Researcher: This site on the bacterial lipid/polyisoprenoid-binding YceI-like domain-containing protein mixes greasy loop residues with arginines and histidines, so a binder must cover hydrophobic surface while accommodating polar neighbours.

The target is: MLALVALLLCAPPAGQLLDLRKGTLTYTVVHRLHEVRATSQQVEGRALAQPDGTVKVQVRVRVATFDSGNSNRDEHMREATHEQSHPYAEVKGTMSGVTVPLQQPLETTLHGTVELNGEKQAQDVAVKLQPAGGGVRATFAFPLSLEAFKVERPQLLFIKIDDRAVISGDLRFETAR

The starting minibinder is: GKVSEKEIAYLKRVARRVVKEIKSQHPELTDEKLREIYEVTIERQKKMESLEEAIKAFYQLRYLFGNLDIPKLERQ

A model of the two together, with the target as the first chain:
Amino acid sequence: MLALVALLLCAPPAGQLLDLRKGTLTYTVVHRLHEVRATSQQVEGRALAQPDGTVKVQVRVRVATFDSGNSNRDEHMREATHEQSHPYAEVKGTMSGVTVPLQQPLETTLHGTVELNGEKQAQDVAVKLQPAGGGVRATFAFPLSLEAFKVERPQLLFIKIDDRAVISGDLRFETAR
Amino acid sequence: GKVSEKEIAYLKRVARRVVKEIKSQHPELTDEKLREIYEVTIERQKKMESLEEAIKAFYQLRYLFGNLDIPKLERQ
Repeated sequence: MLALVALLLCAPPAGQLLDLRKGTLTYTVVHRLHEVRATSQQVEGRALAQPDGTVKVQVRVRVATFDSGNSNRDEHMREATHEQSHPYAEVKGTMSGVTVPLQQPLETTLHGTVELNGEKQAQDVAVKLQPAGGGVRATFAFPLSLEAFKVERPQLLFIKIDDRAVISGDLRFETAR
Repeated sequence: GKVSEKEIAYLKRVARRVVKEIKSQHPELTDEKLREIYEVTIERQKKMESLEEAIKAFYQLRYLFGNLDIPKLERQ
């Protein structure tokens, strides 16, 4: 009896896969005299929305796809992140209290881990979720410490780039099936 | 050697042209920010060991502000 009941209860409802279909990631770094921004439109990601409202997410981007509008800047960023050995920046994490299909805008927190330059750091990310044509649009911005990821900070006019970089994004996820 | 007074005068002329180019490409910048860019650039150039090193500072501004039209080096 108990073994038979346990087997029936061990088949929970299937989760819903969502694929990232469209999106941008931007990094912003600051010098005393100006900000530098670079954007990638080649973001990869997947989310698994479980019936209990838990969403597990993985998003990654090839560092080489960031475009600041200046090839020397982009080469320096690749060198500083050791792109040949660490070609991806990635975040994995979990959100709670998210029902898919999303019926109304929701602000929540992704409890995640960022990996960049071969270093991993825990990171909470405030995320705004909005319904979008049967899928979900996620927008966010969060700071990270370049030194925590061992990313070298260039010095221009004897002034280092600020340690605090801002990562922002606008990602569209859609149901896989 | 140090950057001479005559070389500083030259650098100031070039810096005014570079800041004008920055304003043209970045119209959102305030006059206060443009003045800061000018003053910090000259301040740092005065501490450099040669005119050649000081001229490289303008190419660092290209790094920050994009593809600026930097006047070619002129001997004074």

Modeller: The structures and binding effects here are all computed estimates, which experiments would have to confirm. Each step is compared with the incumbent, the best design so far.

Researcher: What do the binder edits E36W, V40W and Y63W do?

Modeller: The variant scores far below the start. Originally, Glu36 forms a salt bridge with target Arg32, Val40 rests on target Leu33, and Tyr63 hydrogen-bonds to target His76. Tryptophan cannot keep that salt bridge and may crowd the interface, but no reliable pose emerges to show it.

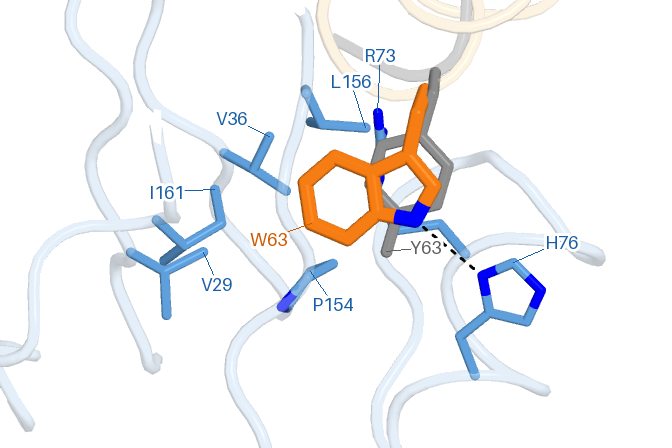
Y63W near target Arg73, His76 and Leu156, with the old side chain gray, the new one orange and target residues blue. Throughout, dashed lines are the polar contacts of just the one model drawn; the text follows the consensus of the predictions, so the two can differ.

Researcher: And K33L, E36L and L64W?

Modeller: Predicted binding is much weaker, with no dependable placement. The Glu36 charge goes again, and Leu64, which nestles among target His31, Leu33 and Leu156, becomes a ring that may not fit. Lys33 only grazes the target.

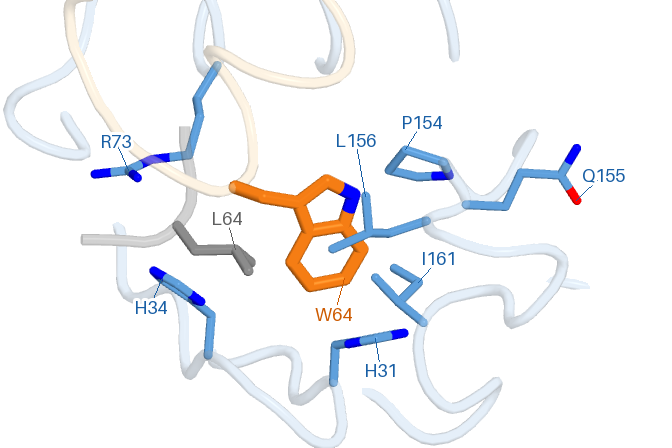
L64W beside target His31, Arg73 and Leu156.

Researcher: What about I37M, F65A and N67R?

Modeller: That step ranks far worse, and its pose is uncertain. Ile37 and Phe65 both cover target Leu33, with Phe65 also reaching target His34, while Asn67 is peripheral. Losing the ring plausibly uncovers that patch.

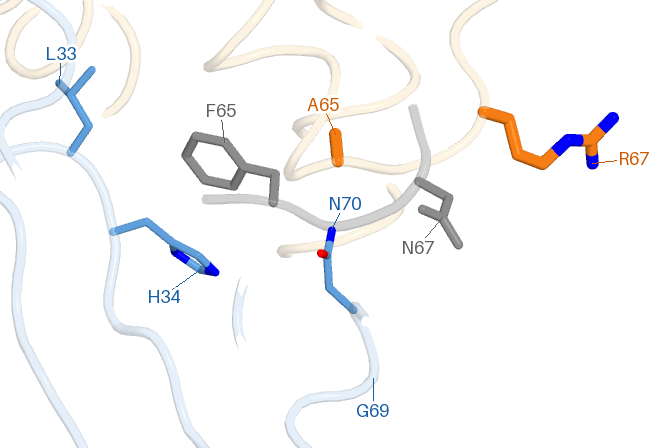
F65A and N67R on the earlier pose, with target Leu33, His34, Gly69 and Asn70.

Researcher: How do V40I, Q60M and Y63T fare?

Modeller: The modelled interaction gets weaker. Ile40 adds contact with target Arg32, but Met60 lies against target Leu157 without Gln60's hydrogen bond to that residue's backbone. Thr63 loses target His76 and the packing against target Arg73. These losses probably outweigh the added contact.

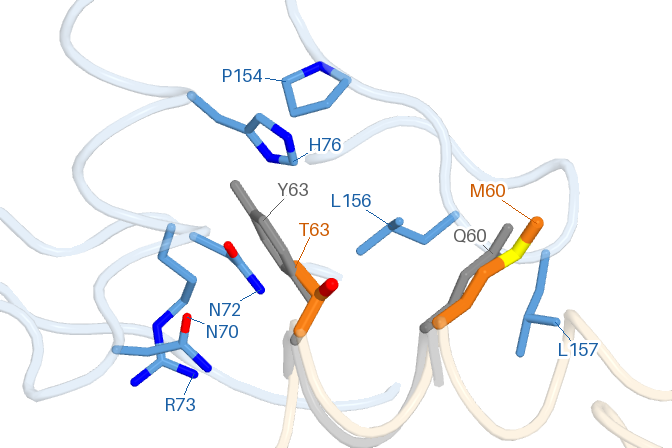
Y63T and Q60M among target Arg73, His76, Leu156 and Leu157.

Researcher: Suppose the edits are K33W, Q60I and F65K?

Modeller: They are predicted to diminish binding sharply, leaving no trustworthy pose. Isoleucine cannot make Gln60's side-chain hydrogen bond, and lysine puts a charge where Phe65 covers target Leu33. Either could hurt.

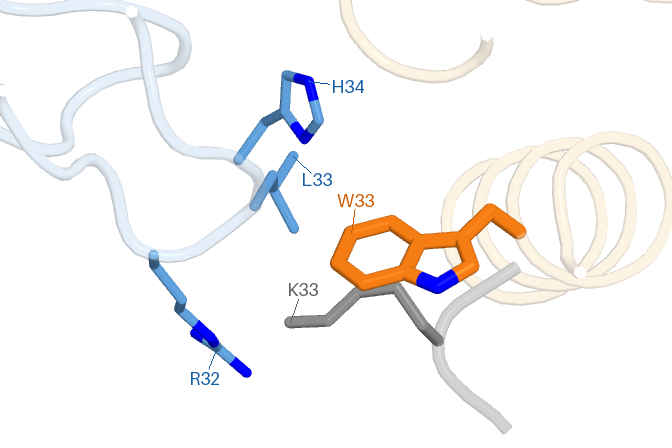
K33W overlaid on the earlier pose, near target Arg32, Leu33 and His34.

Researcher: And Q60V with F65W?

Modeller: The pair scores far below the incumbent, with no settled binding mode. Valine also lacks a polar tip for the backbone of target Leu157, and tryptophan may be too large for Phe65's place.

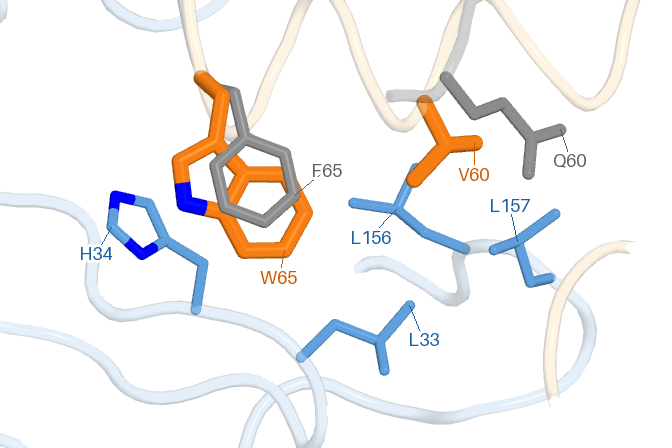
Q60V and F65W on the earlier pose, with target Leu33, His34, Leu156 and Leu157.

Researcher: What happens with I37M, Q60R and Y63R?

Modeller: The modelled interaction gets much weaker. Two new positive charges would sit near target Arg73, so repulsion is a reasonable guess, although the complex is too uncertain to tell.

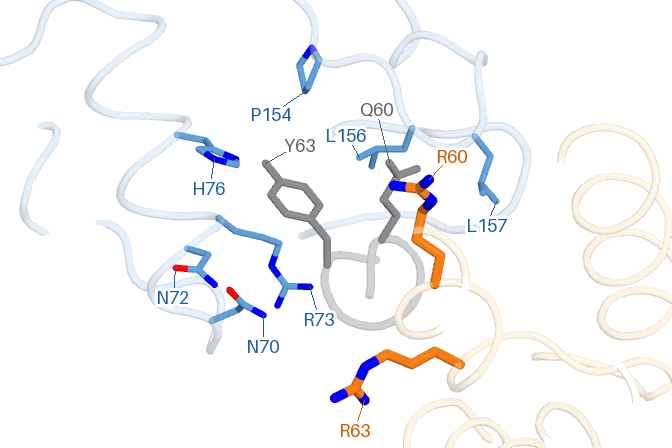
Y63R and Q60R laid onto the earlier pose, by target Arg73, His76 and Leu157.

Researcher: What happens with Q60E and Y63E?

Modeller: Predicted binding is stronger, and this becomes the incumbent. Glu60 keeps the hydrogen bond to target Leu157's backbone and now packs against that residue, as does binder Leu61. Glu63 gives up the ring's packing on target His76 but retains the hydrogen bonds to it and to target Arg73. Negative charge probably suits that basic neighbourhood, though neither edit is tested alone.

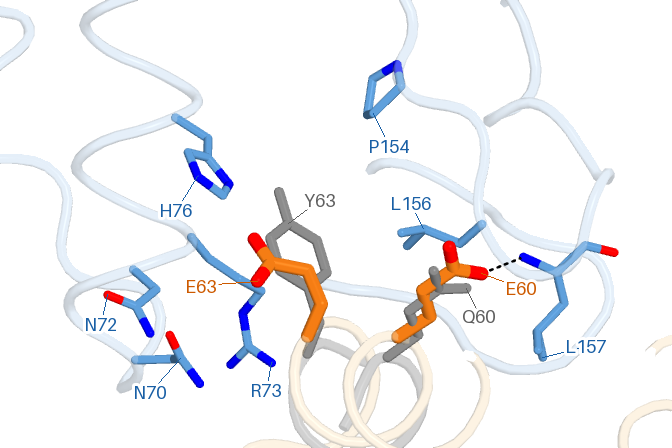
Y63E and Q60E among target Arg73, His76, Leu156 and Leu157.

Researcher: From there, what about A9E, A15L and R62E?

Modeller: The design ranks better, so all three carry forward. Arg62 only brushes target Asn70, whereas Glu62 hydrogen-bonds to it through its own backbone. Positions 9 and 15, on the binder's first helix, have no steady target contact. A more negative binder may help, but the credit cannot be divided.

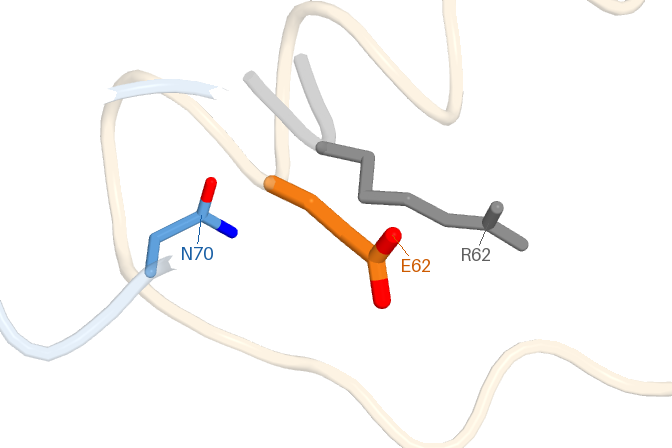
R62E beside target Asn70.

Researcher: How about R44W and L64Y?

Modeller: Predicted binding is far weaker, and no clear pose forms. Arg44 lies against target Leu157 and Phe158, and Leu64 still fills its niche. Bulky rings may disturb either fit.

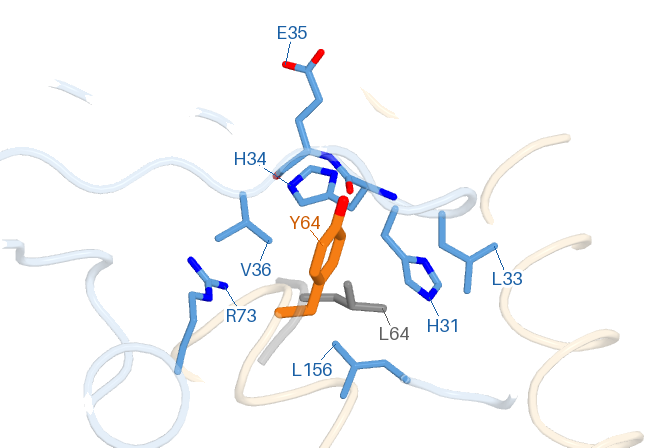
L64Y on the earlier pose, among target His31, Leu33 and Leu156.

Researcher: And E63F with F65A?

Modeller: It ranks far worse, without a credible placement. Phe63 cannot hydrogen-bond to target His76, and Ala65 again removes the ring from target Leu33 and His34. Both are plausible costs.

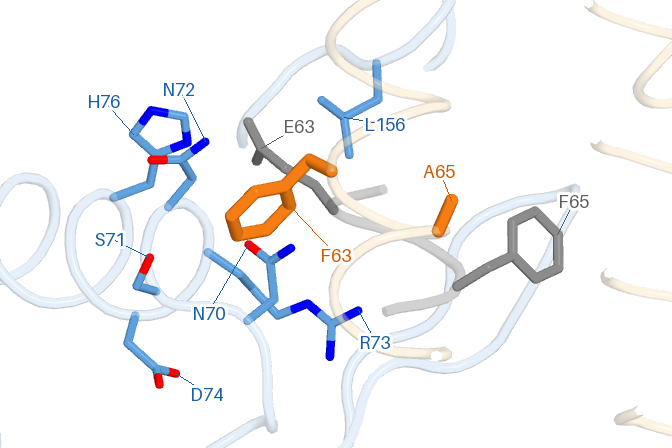
E63F and F65A overlaid on the earlier pose, with target Asn72, Arg73 and His76.

Researcher: What do V40F, R44M and K47W give?

Modeller: They score far below the incumbent. Val40 touches target Leu33, while Arg44 and Lys47 meet target Phe158. Greasier replacements might seem suitable there, but with the pose unresolved, the contacts don't explain the drop.

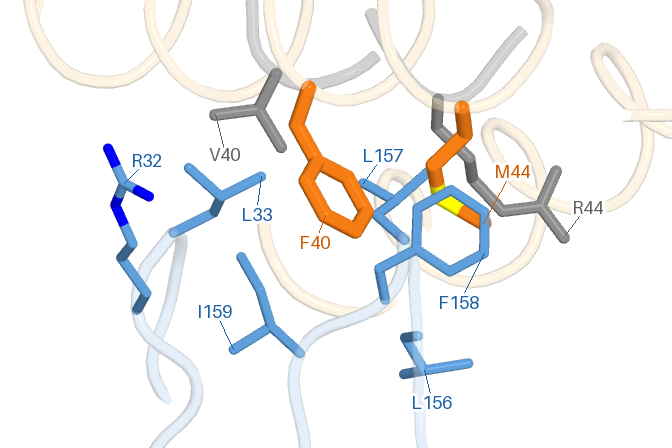
V40F and R44M on the earlier pose, near target Leu33, Leu157 and Phe158.

Researcher: And S24K, M48Q and S50N?

Modeller: These are predicted to boost binding and join the incumbent. Gln48 loses most of Met48's contact with target Phe158, and positions 24 and 50 have no steady contact before or after. Binder Glu63 regains packing against target Arg73, but the edited residues' own contacts don't account for the gain.

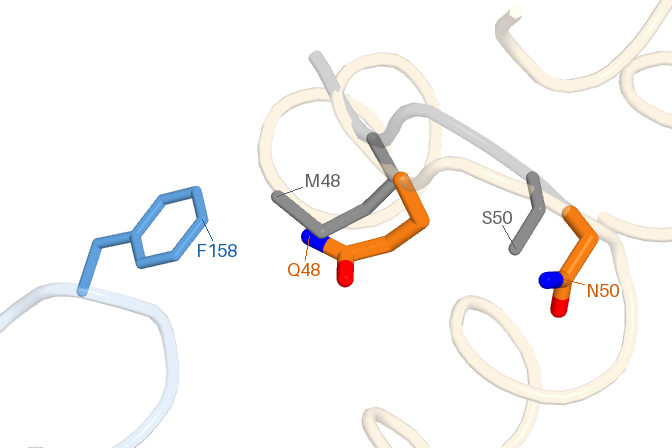
M48Q and S50N with target Phe158.

Researcher: What about L29D and E63Y?

Modeller: The modelled interaction gets far weaker, with no reliable geometry. Restoring tyrosine removes the charge near target Arg73. Yet the starting design docks with Tyr63, so Asp29, replacing a loop leucine that skims target His34, may share the blame.

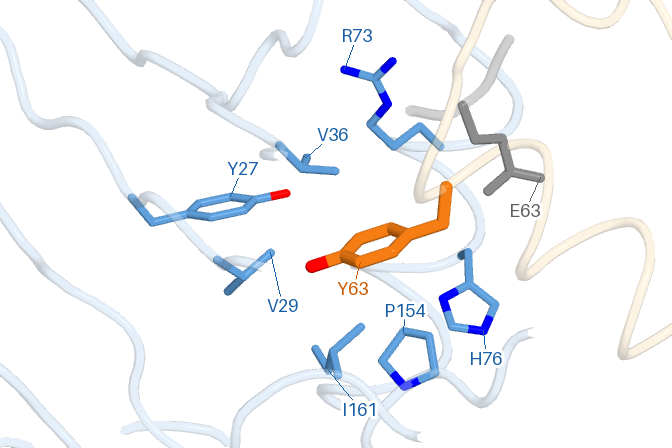
E63Y near target Val36, Arg73 and His76.

Researcher: How do E36M, E63W and L64W compare?

Modeller: They rank much worse, and the placement is doubtful. The acids facing target Arg32 and Arg73 both disappear, and Leu64 again gives way to a large ring, so charge and shape may both suffer.

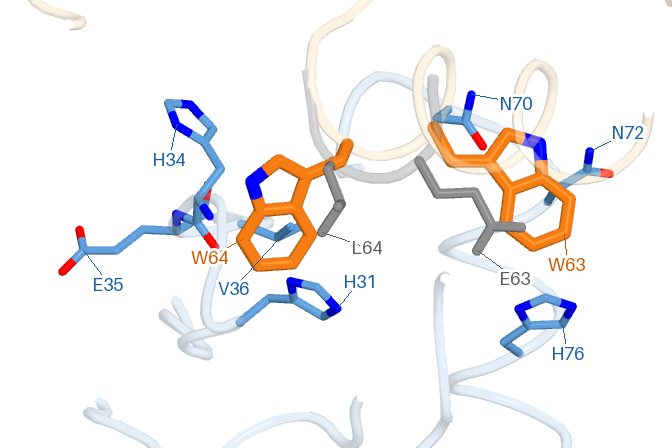
L64W and E63W on the earlier pose, with target His31, Asn72 and His76.

Researcher: And K47F, E63Q and N67L?

Modeller: They are predicted to diminish binding greatly, with no firm pose. Glutamine keeps Glu63's shape without its charge, hinting that charge matters. However, Lys47 and Asn67, at the fringe by target Phe158 and Asn70 respectively, turn hydrophobic in the same step.

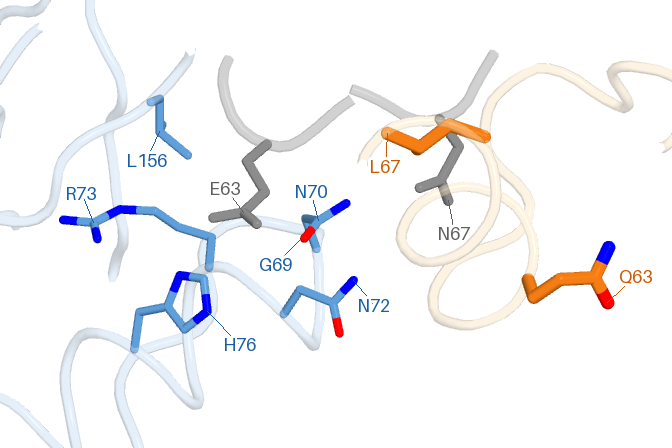
E63Q and N67L laid onto the earlier pose, near target Asn70, Arg73 and His76.

Researcher: Which design is best overall?

Modeller: The one carrying A9E, A15L, S24K, M48Q, S50N, Q60E, R62E and Y63E. It ranks far better than the start, with a confidently predicted interface.

Its sequence is: GKVSEKEIEYLKRVLRRVVKEIKKQHPELTDEKLREIYEVTIERQKKQENLEEAIKAFYELEELFGNLDIPKLERQ

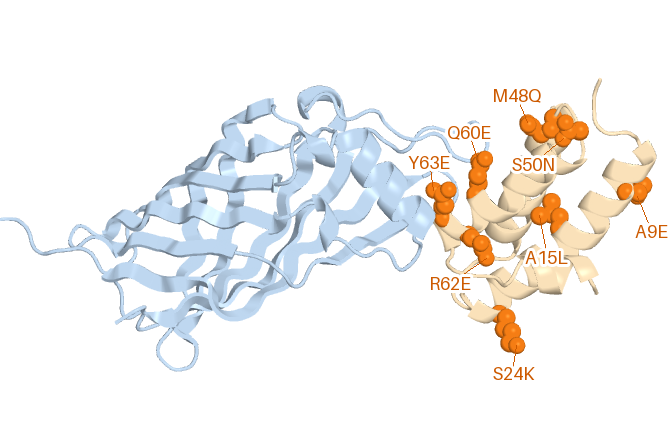
The whole final complex, with the target pale blue, the binder pale orange and side chains that differ from the start as orange spheres.

Researcher: So what does this target want from a binder?

Modeller: The predictions favor a fitted hydrophobic patch bordered by acids. Binder Ile37, Val40, Leu64 and Phe65 surround target Leu33, while binder Arg44 and Leu61 meet target Leu157. Among the binder's acids, Glu36 pairs with target Arg32, Glu60 hydrogen-bonds to target Leu157's backbone, and Glu63 hydrogen-bonds to target His76 while lying against target Arg73.

They disfavor bulky aromatics at binder positions 40 and 64, replacing Phe65, losing the acid at 36 or 63, and hydrophobic or positive side chains at 60. Because every step combines edits, these preferences are inferred from recurring patterns, but they point toward preserving the packing and matching the target's polar groups.